# Side-chain requirements for a nanobody against a Streptomyces GntR-family regulator

A surface that mixes charged side chains with small nonpolar patches poses two problems for a binder: covering the exposed carbon, and providing partners for polar groups that lose contact with water. The site examined here, on a GntR-family regulatory protein from Streptomyces, presented both. All structures and binding effects described below were computed, and none was measured.

Target sequence: MVWRAYLVQVIEFAPDRPRWRQVADVIRQRIADGTYQPGTRVPSVVEMLEEFGIATTTGQKVHRGLRSEGLIYTESGMGSFVSRNAAEILKAAARSSDGS

Starting nanobody: QVQLVESGGGLVQPGGSLRLSCAASGFTLSEYLMSWVRQAPGEGFEWVSSINAKNIILDGDSAKGRFTTSRDDAKNTLYLQMSNLQPEDTGVYYCATGGGPDEPGAYDSWGQGTQVTVSS

Predicted structure:
Amino acid sequence: MVWRAYLVQVIEFAPDRPRWRQVADVIRQRIADGTYQPGTRVPSVVEMLEEFGIATTTGQKVHRGLRSEGLIYTESGMGSFVSRNAAEILKAAARSSDGS
Amino acid sequence: QVQLVESGGGLVQPGGSLRLSCAASGFTLSEYLMSWVRQAPGEGFEWVSSINAKNIILDGDSAKGRFTTSRDDAKNTLYLQMSNLQPEDTGVYYCATGGGPDEPGAYDSWGQGTQVTVSS
């Protein structure tokens, strides 16, 4: 219990949704609130294992999902980075989910 | 095997219209960020537009007000409807997976391109 409180940033996974999507939601929120600024690195697959306790294959799915949205881009050998248009994409996505 | 095949290019007069198609095989196009990119002779690549897996469309400056990007998931095909074409739009048009407005070197897969020539 004490060590769990010490690791306060670990999310509690809902059992009815894929873990990769739940981690993607956390990363997306951090992009949206400016924790990860445009042009800066997002957590690597290894860093996501350390923070969220997810397998590296699940972390790869997180990166792929975020890339498919255009929220991050990957430079081979350098890692994955927040797109400069991520905020615009997230605002457009929020309007799309609210409207018809 | 992943494949992207562009078509629909051709010769058109200034002010004319063309619709480009990009047929994808070996993967589900709607699961990826897809981009249109063009290259004029002797120049670098210019990002034209993108559509993401959630149907959010981003247009480059060259596309705003003139070009419309769309996707037909049933046909696994990406489209670029171009209108009011000008000589400056001449070039080879590619569809690509990945990339984005500021990251032209981050494209994962490319088609072979289709030539668009705007000339009288």
């Amino acid at each position: 219990m004490v060590w769990r409180a010490y690791l306060v940033q670990v999310i509690e996974f809902a059992p009815d949704r894929p873990r990769w999507r739940q981690v993607a939601d956390v990363i997306r929120q951090r992009i949206a609130d400016g924790t990860y600024q445009p042009g800066t690195r997002v957590p690597s697959v290894v860093e996501m294992l350390e923070e969220f306790g997810i397998a590296t294959t699940t972390g790869q799915k997180v990166h792929r999902g975020l890339r498919s949205e255009g929220l991050i881009y990957t430079e081979s050998g350098m890692g994955s980075f927040v797109s400069r248009n991520a905020a615009e994409i997230l605002k457009a996505a929020a309007r799309s989910s609210d409207g018809s | 095997q992943v494949q992207l095949v562009e078509s629909g290019g051709g010769l058109v007069q200034p002010g004319g219209s063309l619709r480009l198609s990009c047929a994808a095989s070996g993967f589900t196009l709607s699961e990826y960020l897809m981009s249109w990119v063009r290259q004029a002779p002797g120049e670098g690549f210019e990002w034209v537009s993108s559509i993401n897996a959630k149907n959010i469309i981003l247009d480059g400056d060259s596309a705003k007000g003139r070009f419309t990007t769309s996707r037909d998931d049933a046909k696994n095909t990406l489209y670029l409807q171009m209108s009011n074409l000008q000589p400056e739009d001449t070039g080879v048009y590619y569809c690509a997976t990945g990339g984005g407005p500021d990251e032209p070197g981050a494209y994962d897969s490319w088609g072979q391109g289709t030539q668009v020539t705007v000339s009288s």

Residues were numbered sequentially along each chain, without an antibody numbering scheme. Each variant was compared with the parent sequence, meaning the best design up to that point.

## CDR1 and CDR2 against the target's helices and Gly70 loop

The L58R mutation replaced a CDR2 leucine that rested against target Glu88 and Ile89. Predicted binding deteriorated sharply. No reliable bound arrangement emerged, so the reason could only be inferred: a long, charged side chain may have been a poor cover for Ile89, despite the acidic Glu88 nearby.

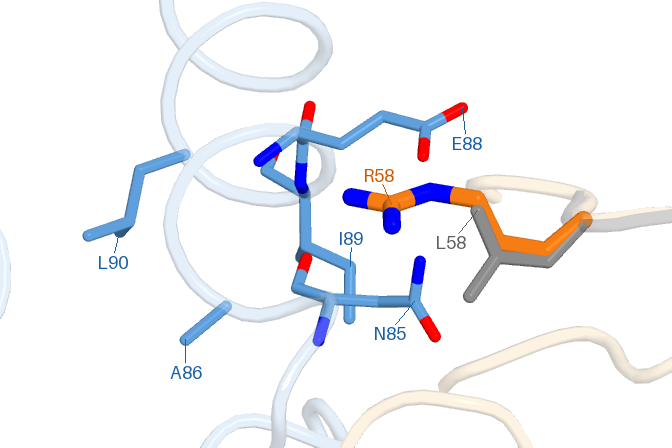
The L58R variant is overlaid on the parent pose, with the old side chain in gray, the new one in orange and target residues, including Glu88 and Ile89, in blue. These views use one predicted model apiece and draw its polar contacts as dashes; the text follows the consensus of the predictions, so the two can differ.

In CDR1, L33T altered the leucine lying against target Gly70. The modelled interface was plausibly much less stable, and the nanobody could not be placed with confidence. Glycine leaves its backbone accessible, and the shorter, more polar threonine may have covered it less well.

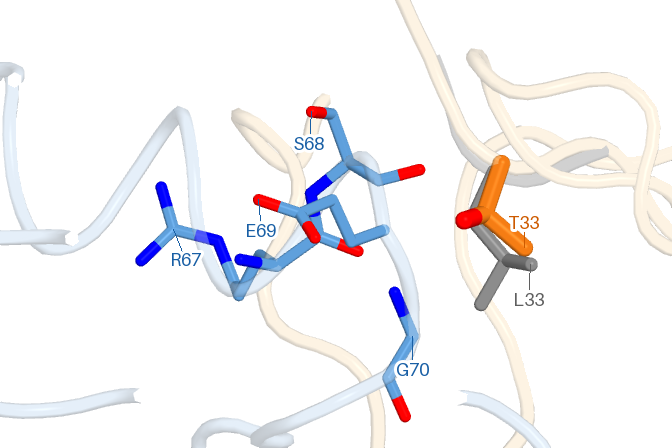
L33T is superimposed on the parent pose beside target residues Arg67 to Gly70.

L33P exchanged the same leucine over target Gly70 for proline. The model suggested that this hindered recognition of the target. The binding geometry was uncertain, but proline has less reach than leucine and could also have distorted the nanobody backbone.

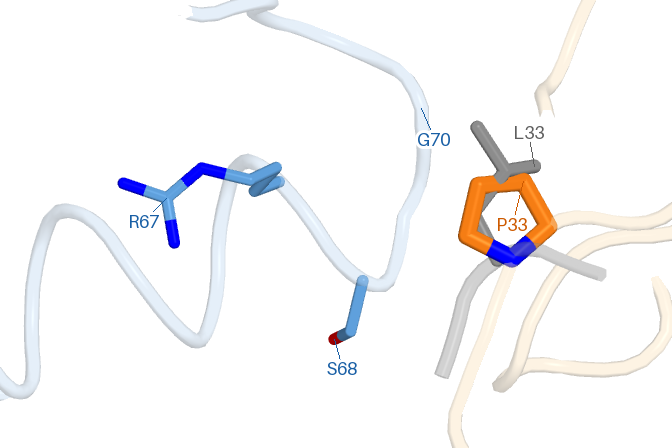
L33P is shown with target Arg67, Ser68 and Gly70.

I56Y changed the CDR2 isoleucine that contacted target Ala92 and Ala93. After this mutation, the nanobody was predicted to bind more loosely. No dependable contacts could be assigned, although a compact aliphatic group may have matched these small helical residues better than a phenol ring did.

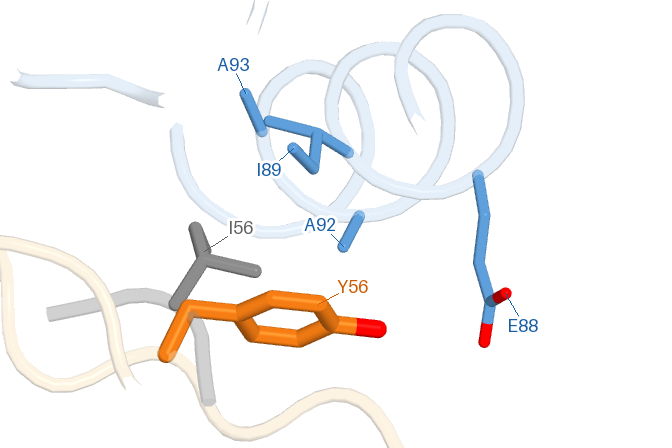
I56Y appears beside target Glu88, Ile89, Ala92 and Ala93.

N52L replaced a CDR2 asparagine that lay against target Glu69 and hydrogen-bonded to its backbone. The computed interaction suffered, and the complex was poorly defined. Leucine is roughly similar in shape but has no side-chain amide, which pointed to the missing hydrogen bond as a possible cause.

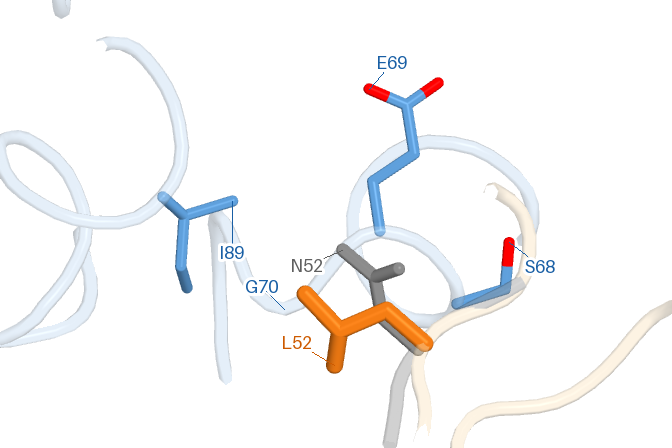
N52L is shown with target Ser68, Glu69, Gly70 and Ile89.

L58F put an aromatic ring where leucine had met target Glu88 and Ile89. Relative to the parent sequence, the predicted outcome was a large loss, with no trustworthy placement on the target. Since phenylalanine is also nonpolar, the position appeared to depend on size or shape as well as hydrophobicity.

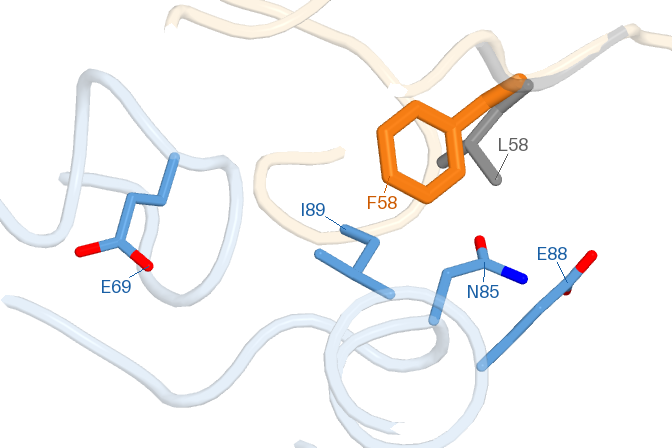
L58F is overlaid on the parent pose near target Asn85, Glu88 and Ile89.

N52Y substituted tyrosine for the asparagine bonded to the backbone of target Glu69. Modelled binding deteriorated severely, leaving the nanobody's orientation unresolved. Tyrosine can form hydrogen bonds, but its hydroxyl probably lay too far out to stand in for the short amide.

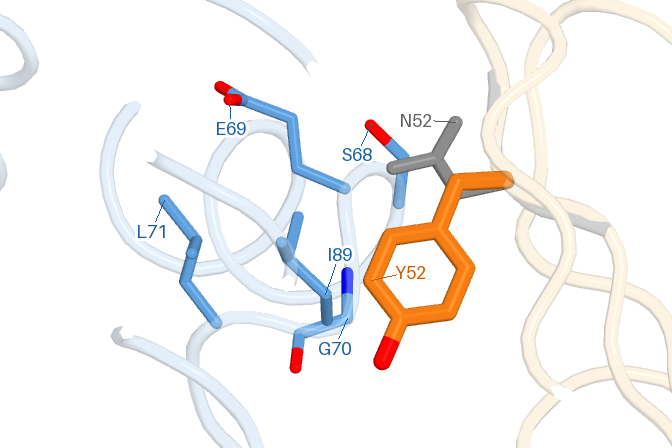
N52Y is superimposed on the parent pose near target Ser68 to Leu71 and Ile89.

L33E introduced a carboxylate in place of the leucine covering target Gly70. The computed interface was plausibly less stable. Its contacts could not be established, but a negative charge may have been unwelcome near the target's backbone carbonyls and Glu69. The starting nanobody remained the parent sequence.

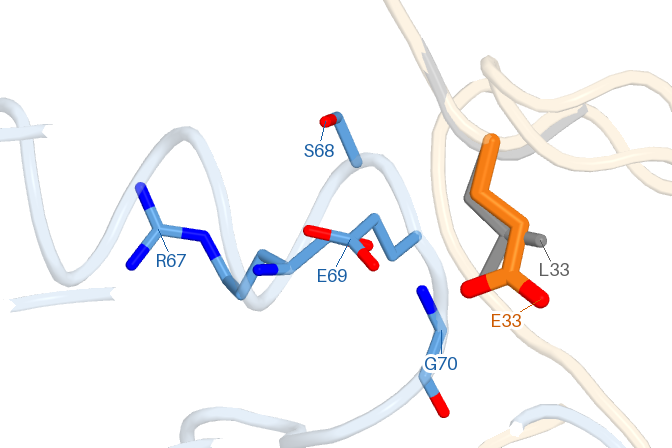
L33E is laid over the parent pose alongside target Arg67 to Gly70.

## CDR3 and the target surface around Arg84

D102N converted the CDR3 aspartate lying against target Arg84 into its neutral amide. The model suggested that this enhanced recognition of the target, and the variant became the parent sequence. Asn102 only grazed Arg84, so the contacts did not explain the gain. The aspartate had formed no salt bridge, and a neutral group may have been less costly to shield from water.

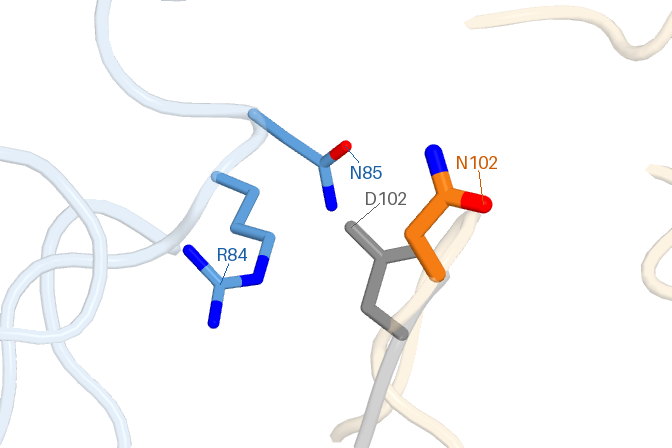
D102N is shown beside target Arg84 and Asn85.

N102E replaced that asparagine, in marginal contact with target Arg84, with a longer acidic residue. The nanobody was then expected to bind more loosely, and Asn102 was retained. Glu102 did settle against Arg84 and form a salt bridge, while nanobody Leu58 gained contact with target Asn85. However, nanobody Glu103 lost its packing and hydrogen bond with target Ser83, as well as its hydrogen bond to the Arg84 backbone. These losses may have outweighed the new ion pair.

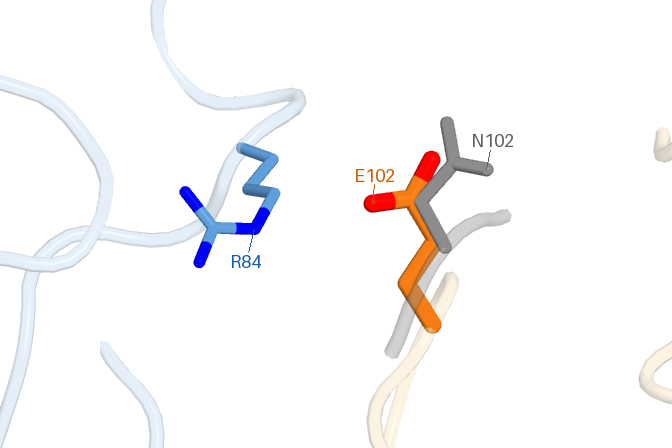
N102E appears next to target Arg84.

G105E added an acidic side chain at a CDR3 glycine that only brushed target Glu75. The predicted interaction benefited, and the mutation was carried forward with D102N. Glu105 itself scarcely reached target Arg84. Elsewhere, nanobody Pro101 gained contact with target Ile89, and nanobody Glu103 came to rest against Arg84 while losing its hydrogen bond to target Ser83. The benefit may therefore have come indirectly, from a change in how the loop sat.

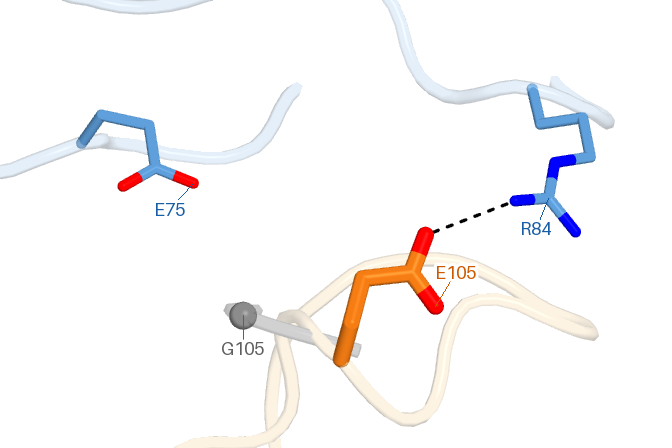
G105E is shown with target Glu75 and Arg84.

P104I changed a CDR3 proline that had no persistent contact with the target. Against the parent sequence, the computed outcome was a gain, and this mutation was also kept. Ile104 likewise found no stable partner. Nanobody Glu105 now lay near the like-charged target Glu75, and the backbone of nanobody Pro101 lost a hydrogen bond to target Asn85. Neither change explained the improvement, which may have reflected release of the proline's constraint on the loop.

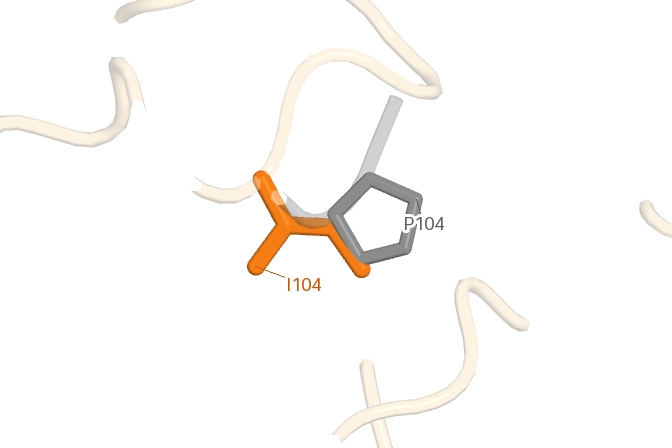
P104I is shown with no target residue close enough to be drawn.

## CDR2 and CDR3 near target Glu69 and Ile89

N52Y was next made in the parent sequence carrying the CDR3 mutations, where Asn52 still contacted target Glu69 and bonded to its backbone. Predicted binding again deteriorated greatly, with no credible bound geometry. The altered CDR3 apparently could not compensate for a bulky ring in place of this amide.

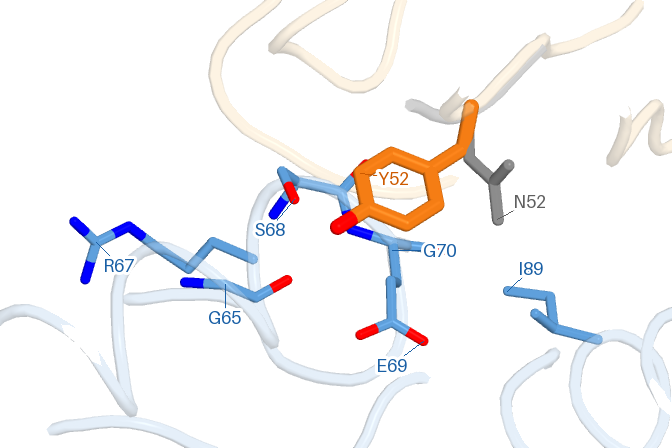
N52Y is overlaid on the updated parent pose near target Arg67 to Gly70 and Ile89.

G98M placed methionine at a CDR3 glycine that lacked any consistent target contact. The modelled interface was plausibly about as stable as before, and the parent sequence kept its glycine. Met98 did reach target Arg67 and Ser68, but the cost of ordering a flexible side chain may have cancelled the value of this packing.

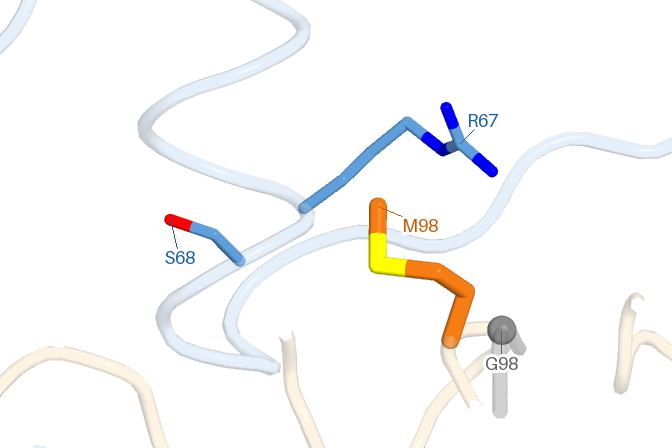
G98M appears beside target Arg67 and Ser68.

P101S replaced the CDR3 proline seated against target Asn85 and Ile89. The model suggested that this strongly hindered recognition, and the mutation was not adopted. Ser101 made only glancing contact with target Arg84 and Asn85 and no longer reached Ile89. The loss of the ring's nonpolar surface and rigidity probably mattered more than any relief from nanobody Glu105 no longer lying close to target Glu75.

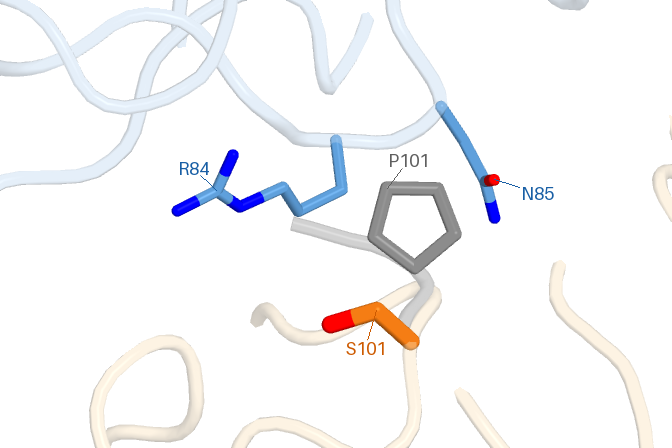
P101S is shown near target Arg84 and Asn85, with the parent nanobody overlaid on the variant's pose.

L58Y substituted tyrosine for the CDR2 leucine, which by then touched target Asn85 as well as Glu88 and Ile89. The nanobody was predicted to bind far more loosely, and the parent sequence was unchanged. No well-defined complex was obtained. Together with the arginine and phenylalanine variants, this suggested that the site had little tolerance for side chains larger than leucine.

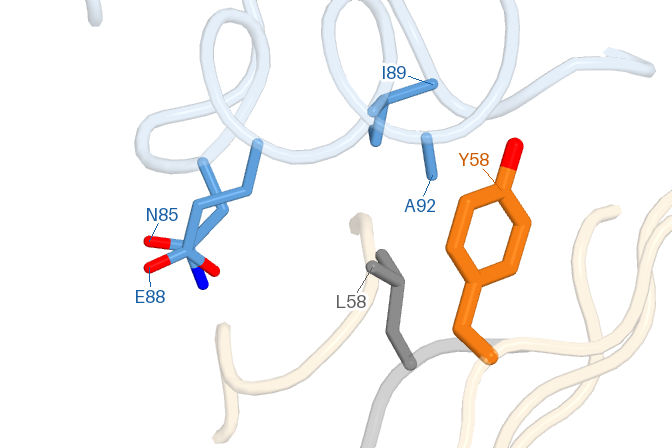
L58Y is shown with target Asn85, Glu88, Ile89 and Ala92.

## The interface as a whole

The best design combined D102N, G105E and P104I, and its predicted binding was far better than that of the starting nanobody.

Final sequence: QVQLVESGGGLVQPGGSLRLSCAASGFTLSEYLMSWVRQAPGEGFEWVSSINAKNIILDGDSAKGRFTTSRDDAKNTLYLQMSNLQPEDTGVYYCATGGGPNEIEAYDSWGQGTQVTVSS

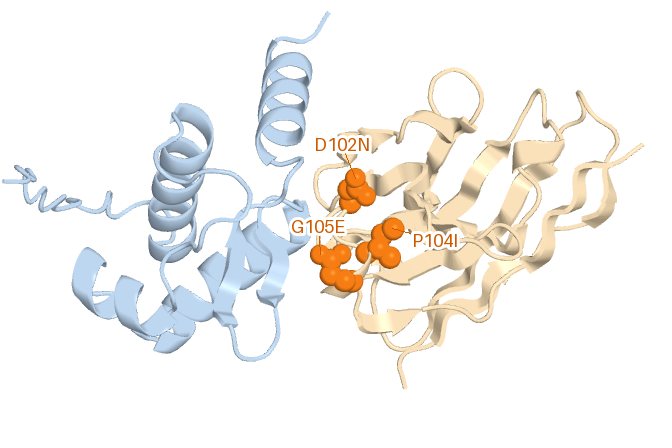
The final complex is shown with the target in pale blue, the nanobody in pale orange and the side chains changed by D102N, P104I and G105E as orange spheres.

This complex was modelled with confidence and preserved the original CDR1 and CDR2 contacts. In CDR3, the Asn102 backbone hydrogen-bonded to target Arg84 and Asn85, while Glu103 and Ala106 lay against target Tyr73. Glu103 also formed a salt bridge with Arg84 and hydrogen bonds to the Arg84 backbone and target Ser83, although the Ser83 bond had come and gone between models.

Overall, the predictions favored closely fitted nonpolar side chains on the nanobody: Leu33 over target Gly70, Ile56 against target Ala92 and Ala93, and Leu58 and Pro101 around target Ile89. They also favored a short amide at position 52, bonded to the backbone of target Glu69. Beside it, nanobody Ala53 shared a main-chain hydrogen bond with target Ser68, and nanobody Lys54 formed a salt bridge with Glu69, but neither position was varied. In CDR3, the preferred residues were neutral asparagine at 102, isoleucine at 104 and glutamate at 105, the last two for reasons that their own contacts left unclear.

The predictions disfavored aromatic rings at nanobody positions 52, 56 and 58, leucine at 52, arginine at 58, shorter or acidic residues at 33, and serine at 101. An added contact did not by itself improve computed binding, as Met98 and Glu102 showed, and was best judged together with its effect on neighboring residues.